Designing a minibinder against a bacterial monooxygenase

How does a small protein grip a surface where oily and charged side chains lie side by side? That is the problem posed by this site on an antibiotic biosynthesis monooxygenase from Hyphomicrobiales. Hydrophobic residues on helices, a loop and a strand are bordered by arginines and aspartates, which give up favorable contacts with water when they are covered.

The target sequence is: MRKSTLRCRSGHGYGRCRETERAITEHSVRRSEVSQVTNIAFIRARSGRSEELGRRLLDLVVPSRQEPGCINYDVHRSDIDADLWCVYENWRSADDLAAHFDLPHMRAFVADVPELVDGDLDLRRFLMMSEPAPWRL

The starting binder, 87 residues long, is: SLEELFEKIKEFIKREGDGEELEEILEEVRKKMKEEVKDEEDKEEVKEKIKELREYAKEMIRSDEYDSRAYIKLIILIAAIEKALEQ

Here is the predicted structure of the unmutated complex.
């Protein structure tokens, strides 16, 4: 006799009973497969290249937002350091973030990073711990 | 050799080499690609290595021990190799 499928209703799609080391495996799988990821990139322009870097970053906004895994893609410029840029991004999963870097618009941008960007890129990955804010203007 | 270059790239990423060393390796990529990629067989061999490096990058970004500095350096190096193939 198989255990009830009470926990197989919608949403998650996995059995919840005894078939695997359920608690640990399901927890780990949920975190890695379905967890939204936040990526925050801090990007410093090479001397004299900030306007071009900004233009190139802004050119990424529309194609990036059109990716199925993109929740938001927002470009910022520091209000006190004209050479410092920031991109705030949320993706449905780490796989979607990885796919983003493999797409033509990102591959083209990355090819130009050595001439536009000074020093190391500072990409920081986070998990959003709050519920997303309701959309507003 | 090209094989030695690709191993150097992997080692550089694993030991978390810095930005000054990245600039040196980028120049080495340009030189080695020009010197050692002569025909279509060489190009196909490089394309296979690029695939391997891109799979490694995907594993890095999925890892619980993700290191964004290493990741971005790797995809910059991959892009440089791809650009050199277009020459």
């Amino acid at each position: 006799m198989r255990k009830s499928t009470l926990r197989c209703r919608s949403g998650h799609g996995y059995g919840r009973c005894r078939e695997t080391e359920r608690a640990i495996t399901e927890h780990s799988v949920r975190r890695s497969e379905v967890s939204q990821v936040t990526n925050i990139a801090f990007i410093r322009a090479r001397s004299g290249r900030s306007e071009e870097l900004g233009r190139r970053l802004l050119d990424l906004v529309v194609p990036s937002r059109q990716e199925p895994g993109c929740i938001n893609y927002d470009v910022h410029r520091s209000d006190i350091d004209a050479d410092l840029w920031c991109v705030y991004e949320n993706w449905r999963s780490a796989d979607d973030l990885a796919a983003h870097f493999d797409l033509p618009h990102m591959r083209a941008f990355v090819a130009d990073v050595p001439e536009l960007v000074d020093g190391d890129l500072d990409l920081r990955r986070f998990l959003m711990m709050s519920e997303p804010a309701p959309w507003r203007l | 050799s090209l094989e030695e270059l690709f191993e150097k790239i992997k080692e550089f990423i694993k030991r978390e080499g810095d930005g000054e060393e990245l600039e040196e390796i980028l120049e080495e990529v340009r030189k080695k690609m020009k010197e050692e990629v002569k025909d279509e067989e060489d190009k196909e061999e490089v394309k296979e290595k690029i695939k391997e490096l891109r799979e490694y990058a995907k594993e890095m970004i999925r890892s619980d021990e993700y290191d964004s500095r290493a990741y971005i350096k790797l995809i910059i190096l991959i892009a440089a190799i791809e650009k050199a193939l277009e020459q």

The binder lays helices 3 and 4 across the site, with helix 2 at the edge. All structures and outcomes here are computed predictions, and none is an experimental measurement. Each candidate makes one or two swaps in the working design, the best binder so far, and is compared with it.

What happens when the binder takes E23D and D64P together? The predicted effect is neutral, so neither is kept. On helix 2, the shorter aspartate loses the salt bridge that E23 makes with target R46. In the loop after helix 3, D64 only grazes target R125, and proline has no lasting contact. Neither interaction appears essential.

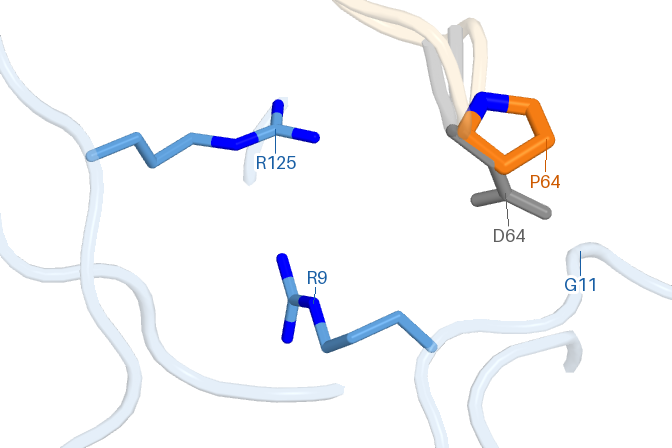
D64P is shown with target R9, G11 and R125; in the close-ups, the old side chain is gray, the new one orange and the target's residues blue. Here and below, any dashes link polar atoms that lie close in one sampled model; the text counts only contacts that most of the models share.

How does E82Y, on helix 4, fare? Predicted binding is essentially unchanged, and the glutamate stays. Its salt bridge with target R107 gives way to a tyrosine ring resting against the same arginine, possibly an even trade. Elsewhere, binder I76 reaches target V110, while binder E23 loses its bridge to target R46.

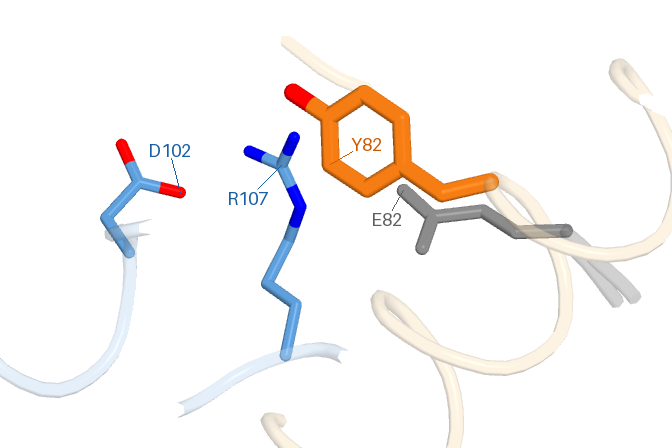
E82Y is shown with target D102 and R107.

What does R62L do on helix 3? This candidate is predicted to bind much more tightly, and it becomes the working design. The arginine lies against target D95 and forms a salt bridge with it. Leucine gives up the bridge but still touches D95 and adds target A94. A compact nonpolar group probably covers this helix surface at less cost than a long, flexible, charged one.

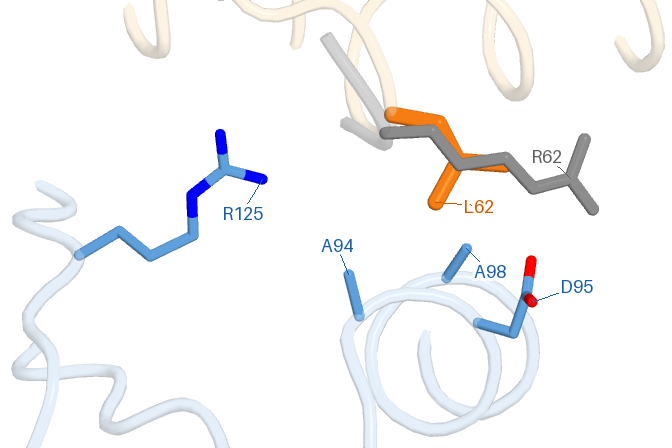
R62L is shown with target A94, D95, A98 and R125.

And I61T on helix 3, paired with A79V on helix 4? The pair is predicted to destabilize the complex severely and is dropped. Binder I61 nestles among target L97, A98 and F101, whereas threonine retains only A98, along with the backbone hydrogen bond to target R125. Valine at 79 meets target V110 and A111 just as alanine does, though binder I76 loses target P114. Thinner hydrophobic packing at 61 is a plausible cause, but crowding at 79 cannot be excluded.

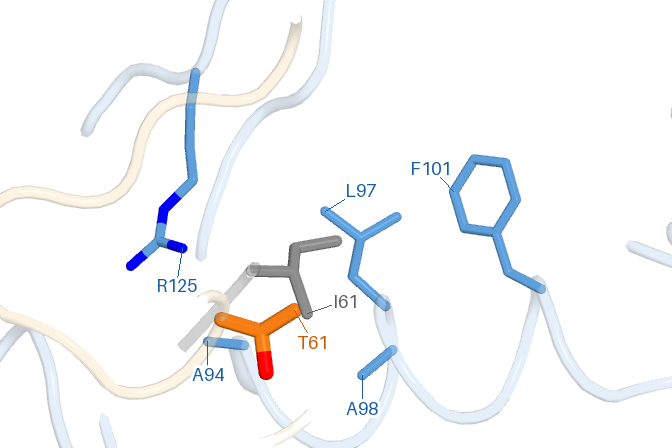
I61T is shown with target A94, L97, A98, F101 and R125.

What comes of combining L26F on helix 2 with K73E on helix 4? The predicted effect is strongly negative, so both are discarded. Phenylalanine keeps the leucine's contact with target P114. At 73, a salt bridge with target D120 turns into two negative charges side by side, and the bridge from binder E23 to target R46 also disappears. Repulsion is the likelier explanation, although the two swaps are not separated.

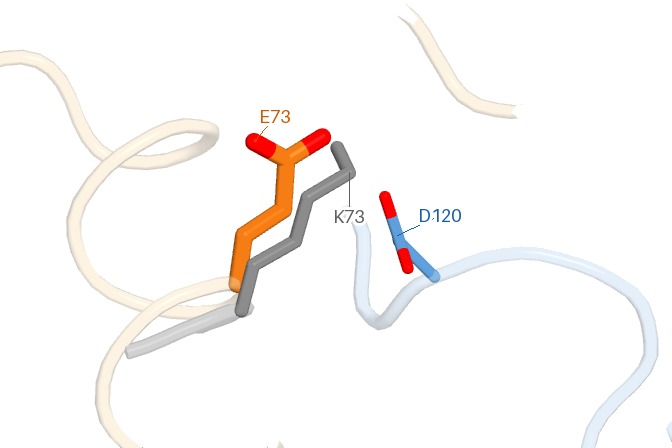
K73E is shown with target D120.

What about K73R alone? It is predicted to leave binding about where it is, and the working design keeps lysine. Arginine makes the same salt bridge with target D120, and binder R69 joins in on that aspartate. Either positive side chain seems to serve here.

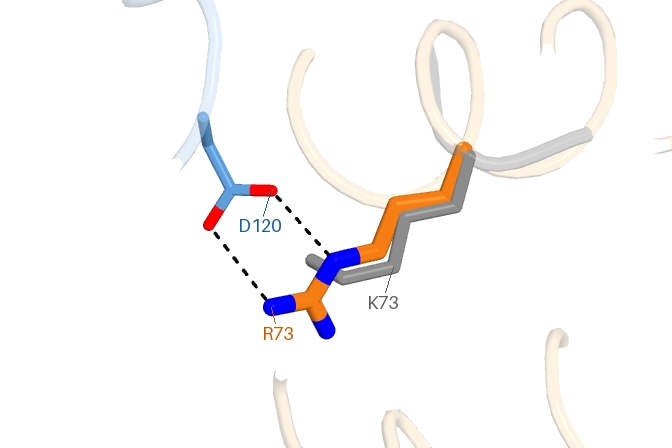
K73R is shown with target D120.

How does the complex respond to I76F on helix 4? The swap is predicted to impair binding greatly and is not adopted. Isoleucine fits against target V110, V113 and P114. With phenylalanine, the binder has no reliably predicted placement, so there are no new contacts to interpret. The rigid ring may be too bulky for the space.

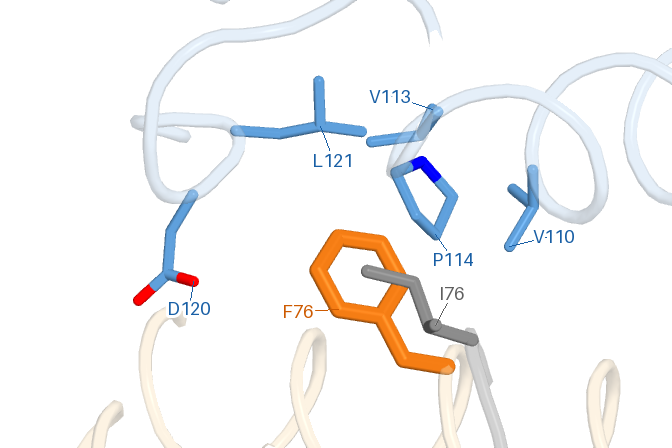
I76F is shown with target V110, V113, P114, D120 and L121.

What follows from I61K? The candidate is predicted to bind far more weakly, so isoleucine remains. Lysine leaves target L97 and F101, hydrogen-bonds to the backbone of target A98 and forms a salt bridge with target D102. The whole binder shifts, pulling its L26 off target P114 and its L62 off target A94 and D95. The new polar contacts apparently cannot replace a hydrophobic anchor.

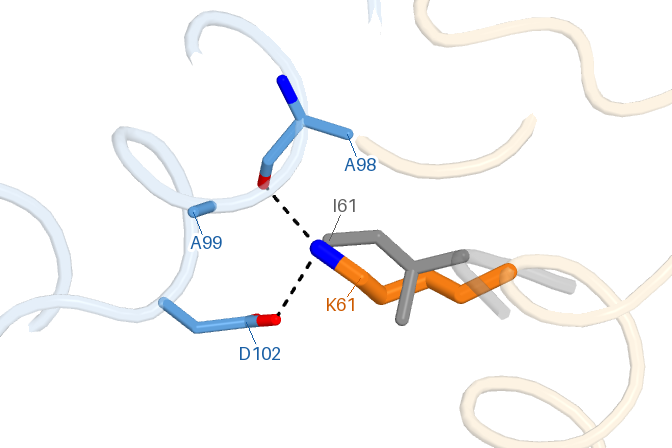
I61K is shown with target A98, A99 and D102, with the old binder laid onto the new pose.

Where does Y66G, in the loop between helices 3 and 4, lead? The predicted effect is negligible, and tyrosine is retained. Glycine loses the ring's contact with target R125, and binder I61 slips off target F101. Meanwhile, binder G19, R69 and Y71 pick up target D120, D122 and L123, respectively, which may offset those losses.

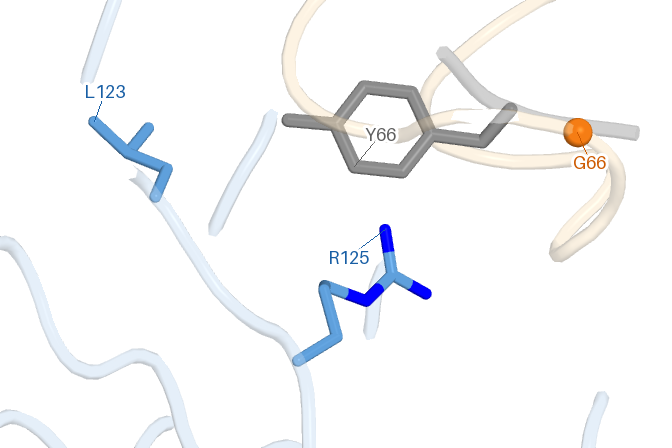
Y66G is shown with target L123 and R125.

What is the result of I72T on helix 4? It is predicted to stabilize the complex and is carried forward. Threonine preserves the isoleucine's contacts with target L121 and L123, while adding hydrogen bonds to target D120 and the backbone of L121. Binder K83 also gains a salt bridge with target E115. A small, partly polar side chain seems well matched to a spot where leucines adjoin exposed backbone.

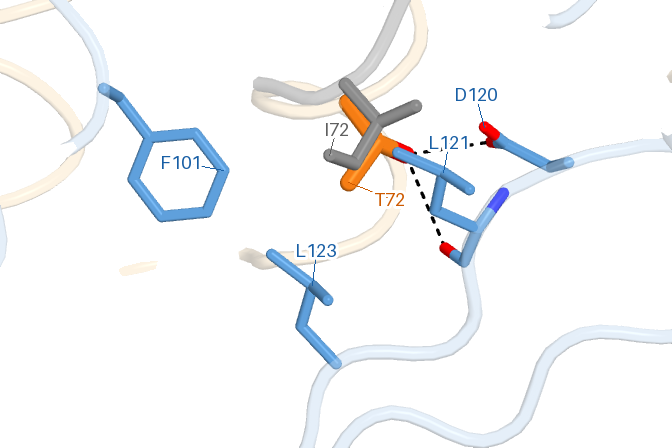
I72T is shown with target F101, D120, L121 and L123.

With T72 in place, what does Y66I do? It is predicted to impair binding and is set aside. Isoleucine does not take over the tyrosine's contact with target R125. Binder I61 also loses target L97 and A98 and its backbone hydrogen bond to R125, suggesting that a change in this loop can disturb the neighboring anchor.

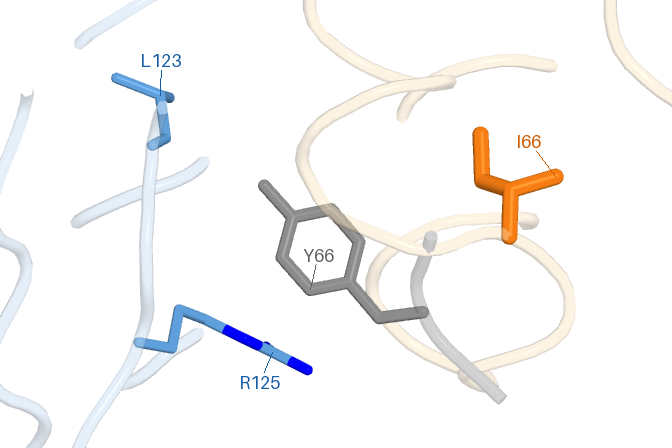
Y66I is shown with target L123 and R125.

And Y66Q? Here the predicted effect is negative, so tyrosine stays. Glutamine makes no steady contact with the target, and a new touch between binder K73 and target D120 apparently does not compensate. A flexible amide may be a poor substitute for a flat ring against target R125.

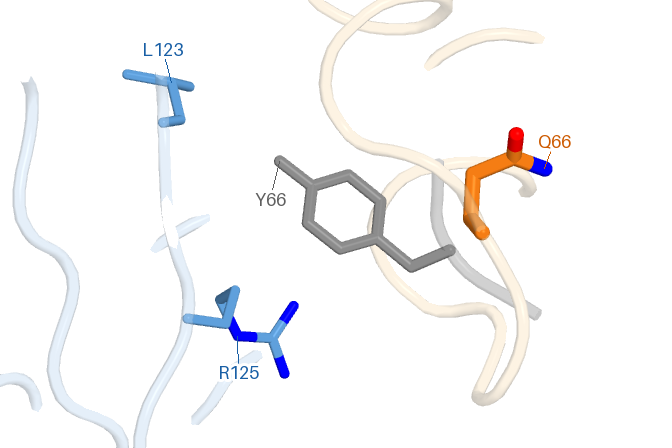
Y66Q is shown with target L123 and R125.

What happens when G19Y on helix 2 is combined with K73R? The pair is predicted to improve binding, and both swaps enter the working design. Where glycine has no steady contact, tyrosine hydrogen-bonds to target R46 and lies over target G119. Arginine maintains the bridge to target D120. Binder I76 regains target V110, while binder T72 loses its hydrogen bonds. The earlier neutral result for K73R points toward Y19 as the source, but that test precedes I72T, and G19Y is not tried alone.

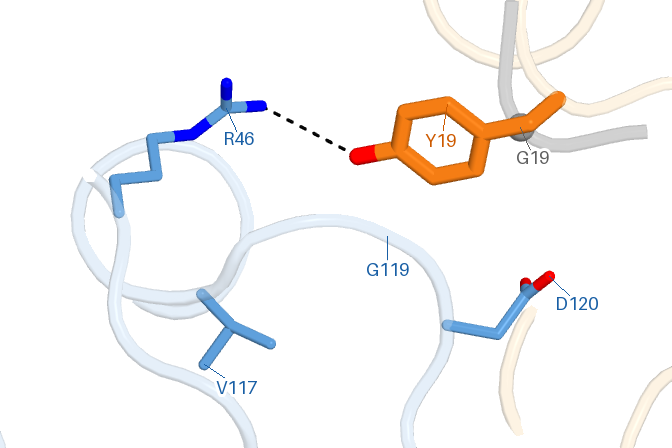
G19Y is shown with target R46, V117, G119 and D120.

How does Y66S fare in this setting? It is predicted to destabilize the complex and is not kept. Serine loses the contact with target R125, and no other contact changes. The ring thus seems useful in designs carrying T72. Glycine's earlier tolerance may reflect its backbone freedom or the different background.

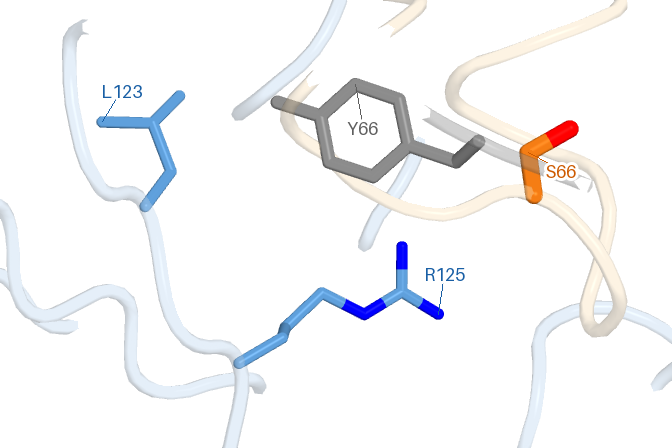
Y66S is shown with target L123 and R125.

What does T72V change? This candidate is predicted to bind more weakly, so threonine stays. Valine has nearly the same shape, with a methyl in place of the hydroxyl, and touches the same target residues, L121 and L123. Binder I76 loses target V110. Threonine outperforms both isoleucine and valine, hinting that polarity matters, but its hydrogen bonds are already absent from the working design, so the contacts do not fully explain this.

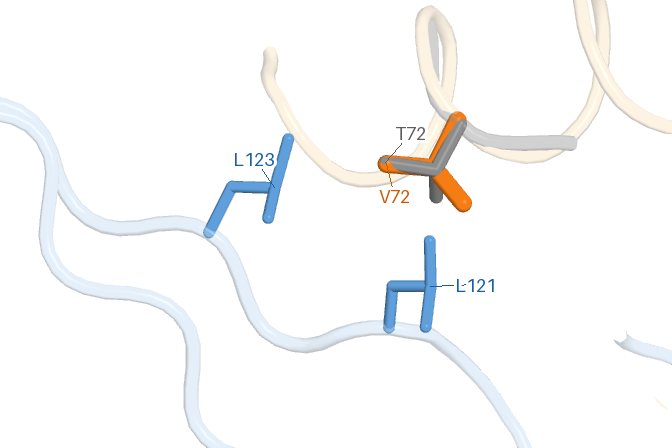
T72V is shown with target L121 and L123.

What is the effect of I76Y? The predicted effect is sharply negative, and the swap is rejected. Tyrosine keeps target V110 and V113, trades P114 for L121, and hydrogen-bonds to the backbone of target G119 and L121. However, binder Y19 loses its hydrogen bond to target R46, and binder I61 leaves target F101. Accommodating the ring probably upsets the fit elsewhere.

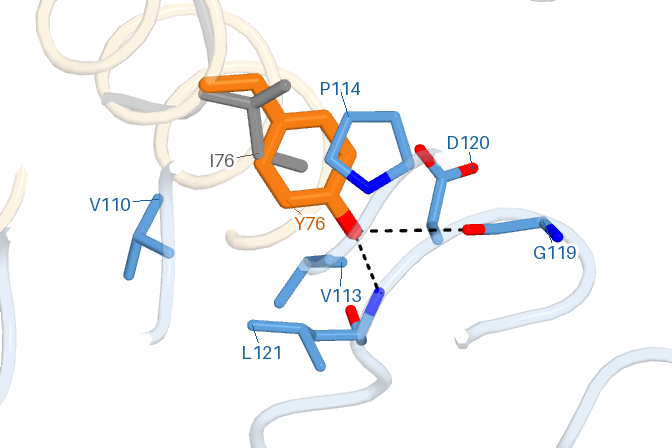
I76Y is shown with target V110, V113, P114, G119, D120 and L121.

How do L26I and I76W behave together? They are predicted to impair binding severely, and neither is adopted. Isoleucine at 26 loses the leucine's contact with target P114. Tryptophan meets target V113 and D120 but gives up V110 and P114, and binder I61 again parts from target F101. Either swap could contribute, though the result agrees with those for the other rings at 76.

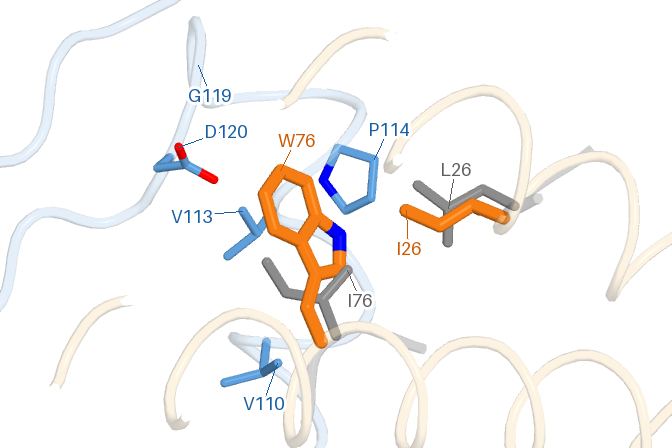
I76W and L26I are shown with target V110, V113, P114, G119 and D120.

The best design overall carries G19Y, R62L, I72T and K73R. Its interface is modelled with confidence, and it is predicted to bind much more tightly than the starting binder.

Its sequence is: SLEELFEKIKEFIKREGDYEELEEILEEVRKKMKEEVKDEEDKEEVKEKIKELREYAKEMILSDEYDSRAYTRLIILIAAIEKALEQ

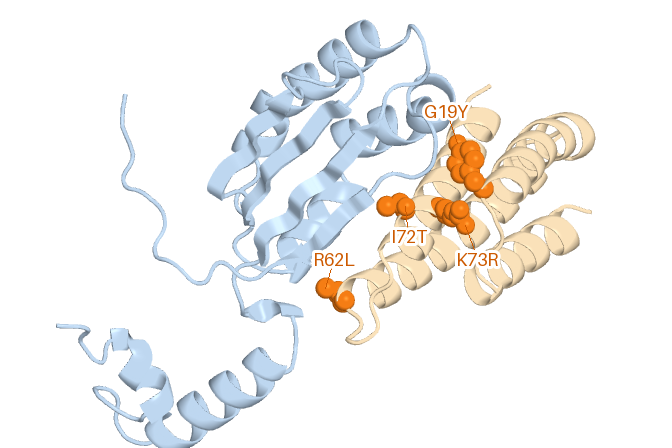
The whole final complex is shown with the target in pale blue, the binder in pale orange and the side chains that differ from the start as orange spheres.

What, then, does this target want from a binder? The predictions favor an aliphatic center, with binder I61 against target L97, A98 and F101, and binder I76 against target V110, V113 and P114. Binder L26, Y71, I75 and A79 surround these anchors, although their individual contributions are not isolated. At binder position 62, leucine is strongly preferred to arginine, even beside target D95. At 72, threonine is preferred to a purely nonpolar side chain next to target L121 and L123.

Around the rim, the predictions favor lysine or arginine at binder position 73, facing target D120, and tyrosine at 66, against target R125. Tyrosine at 19, reaching target R46 and G119, is favored at least in combination with R73. The binder's salt bridges from E23 and E82 appear more negotiable. The predictions argue against aromatic rings at 76, lysine at 61, and isoleucine, glutamine or serine at 66. With less certainty, since each comes with another swap, they also disfavor threonine at 61 and a negative charge at 73.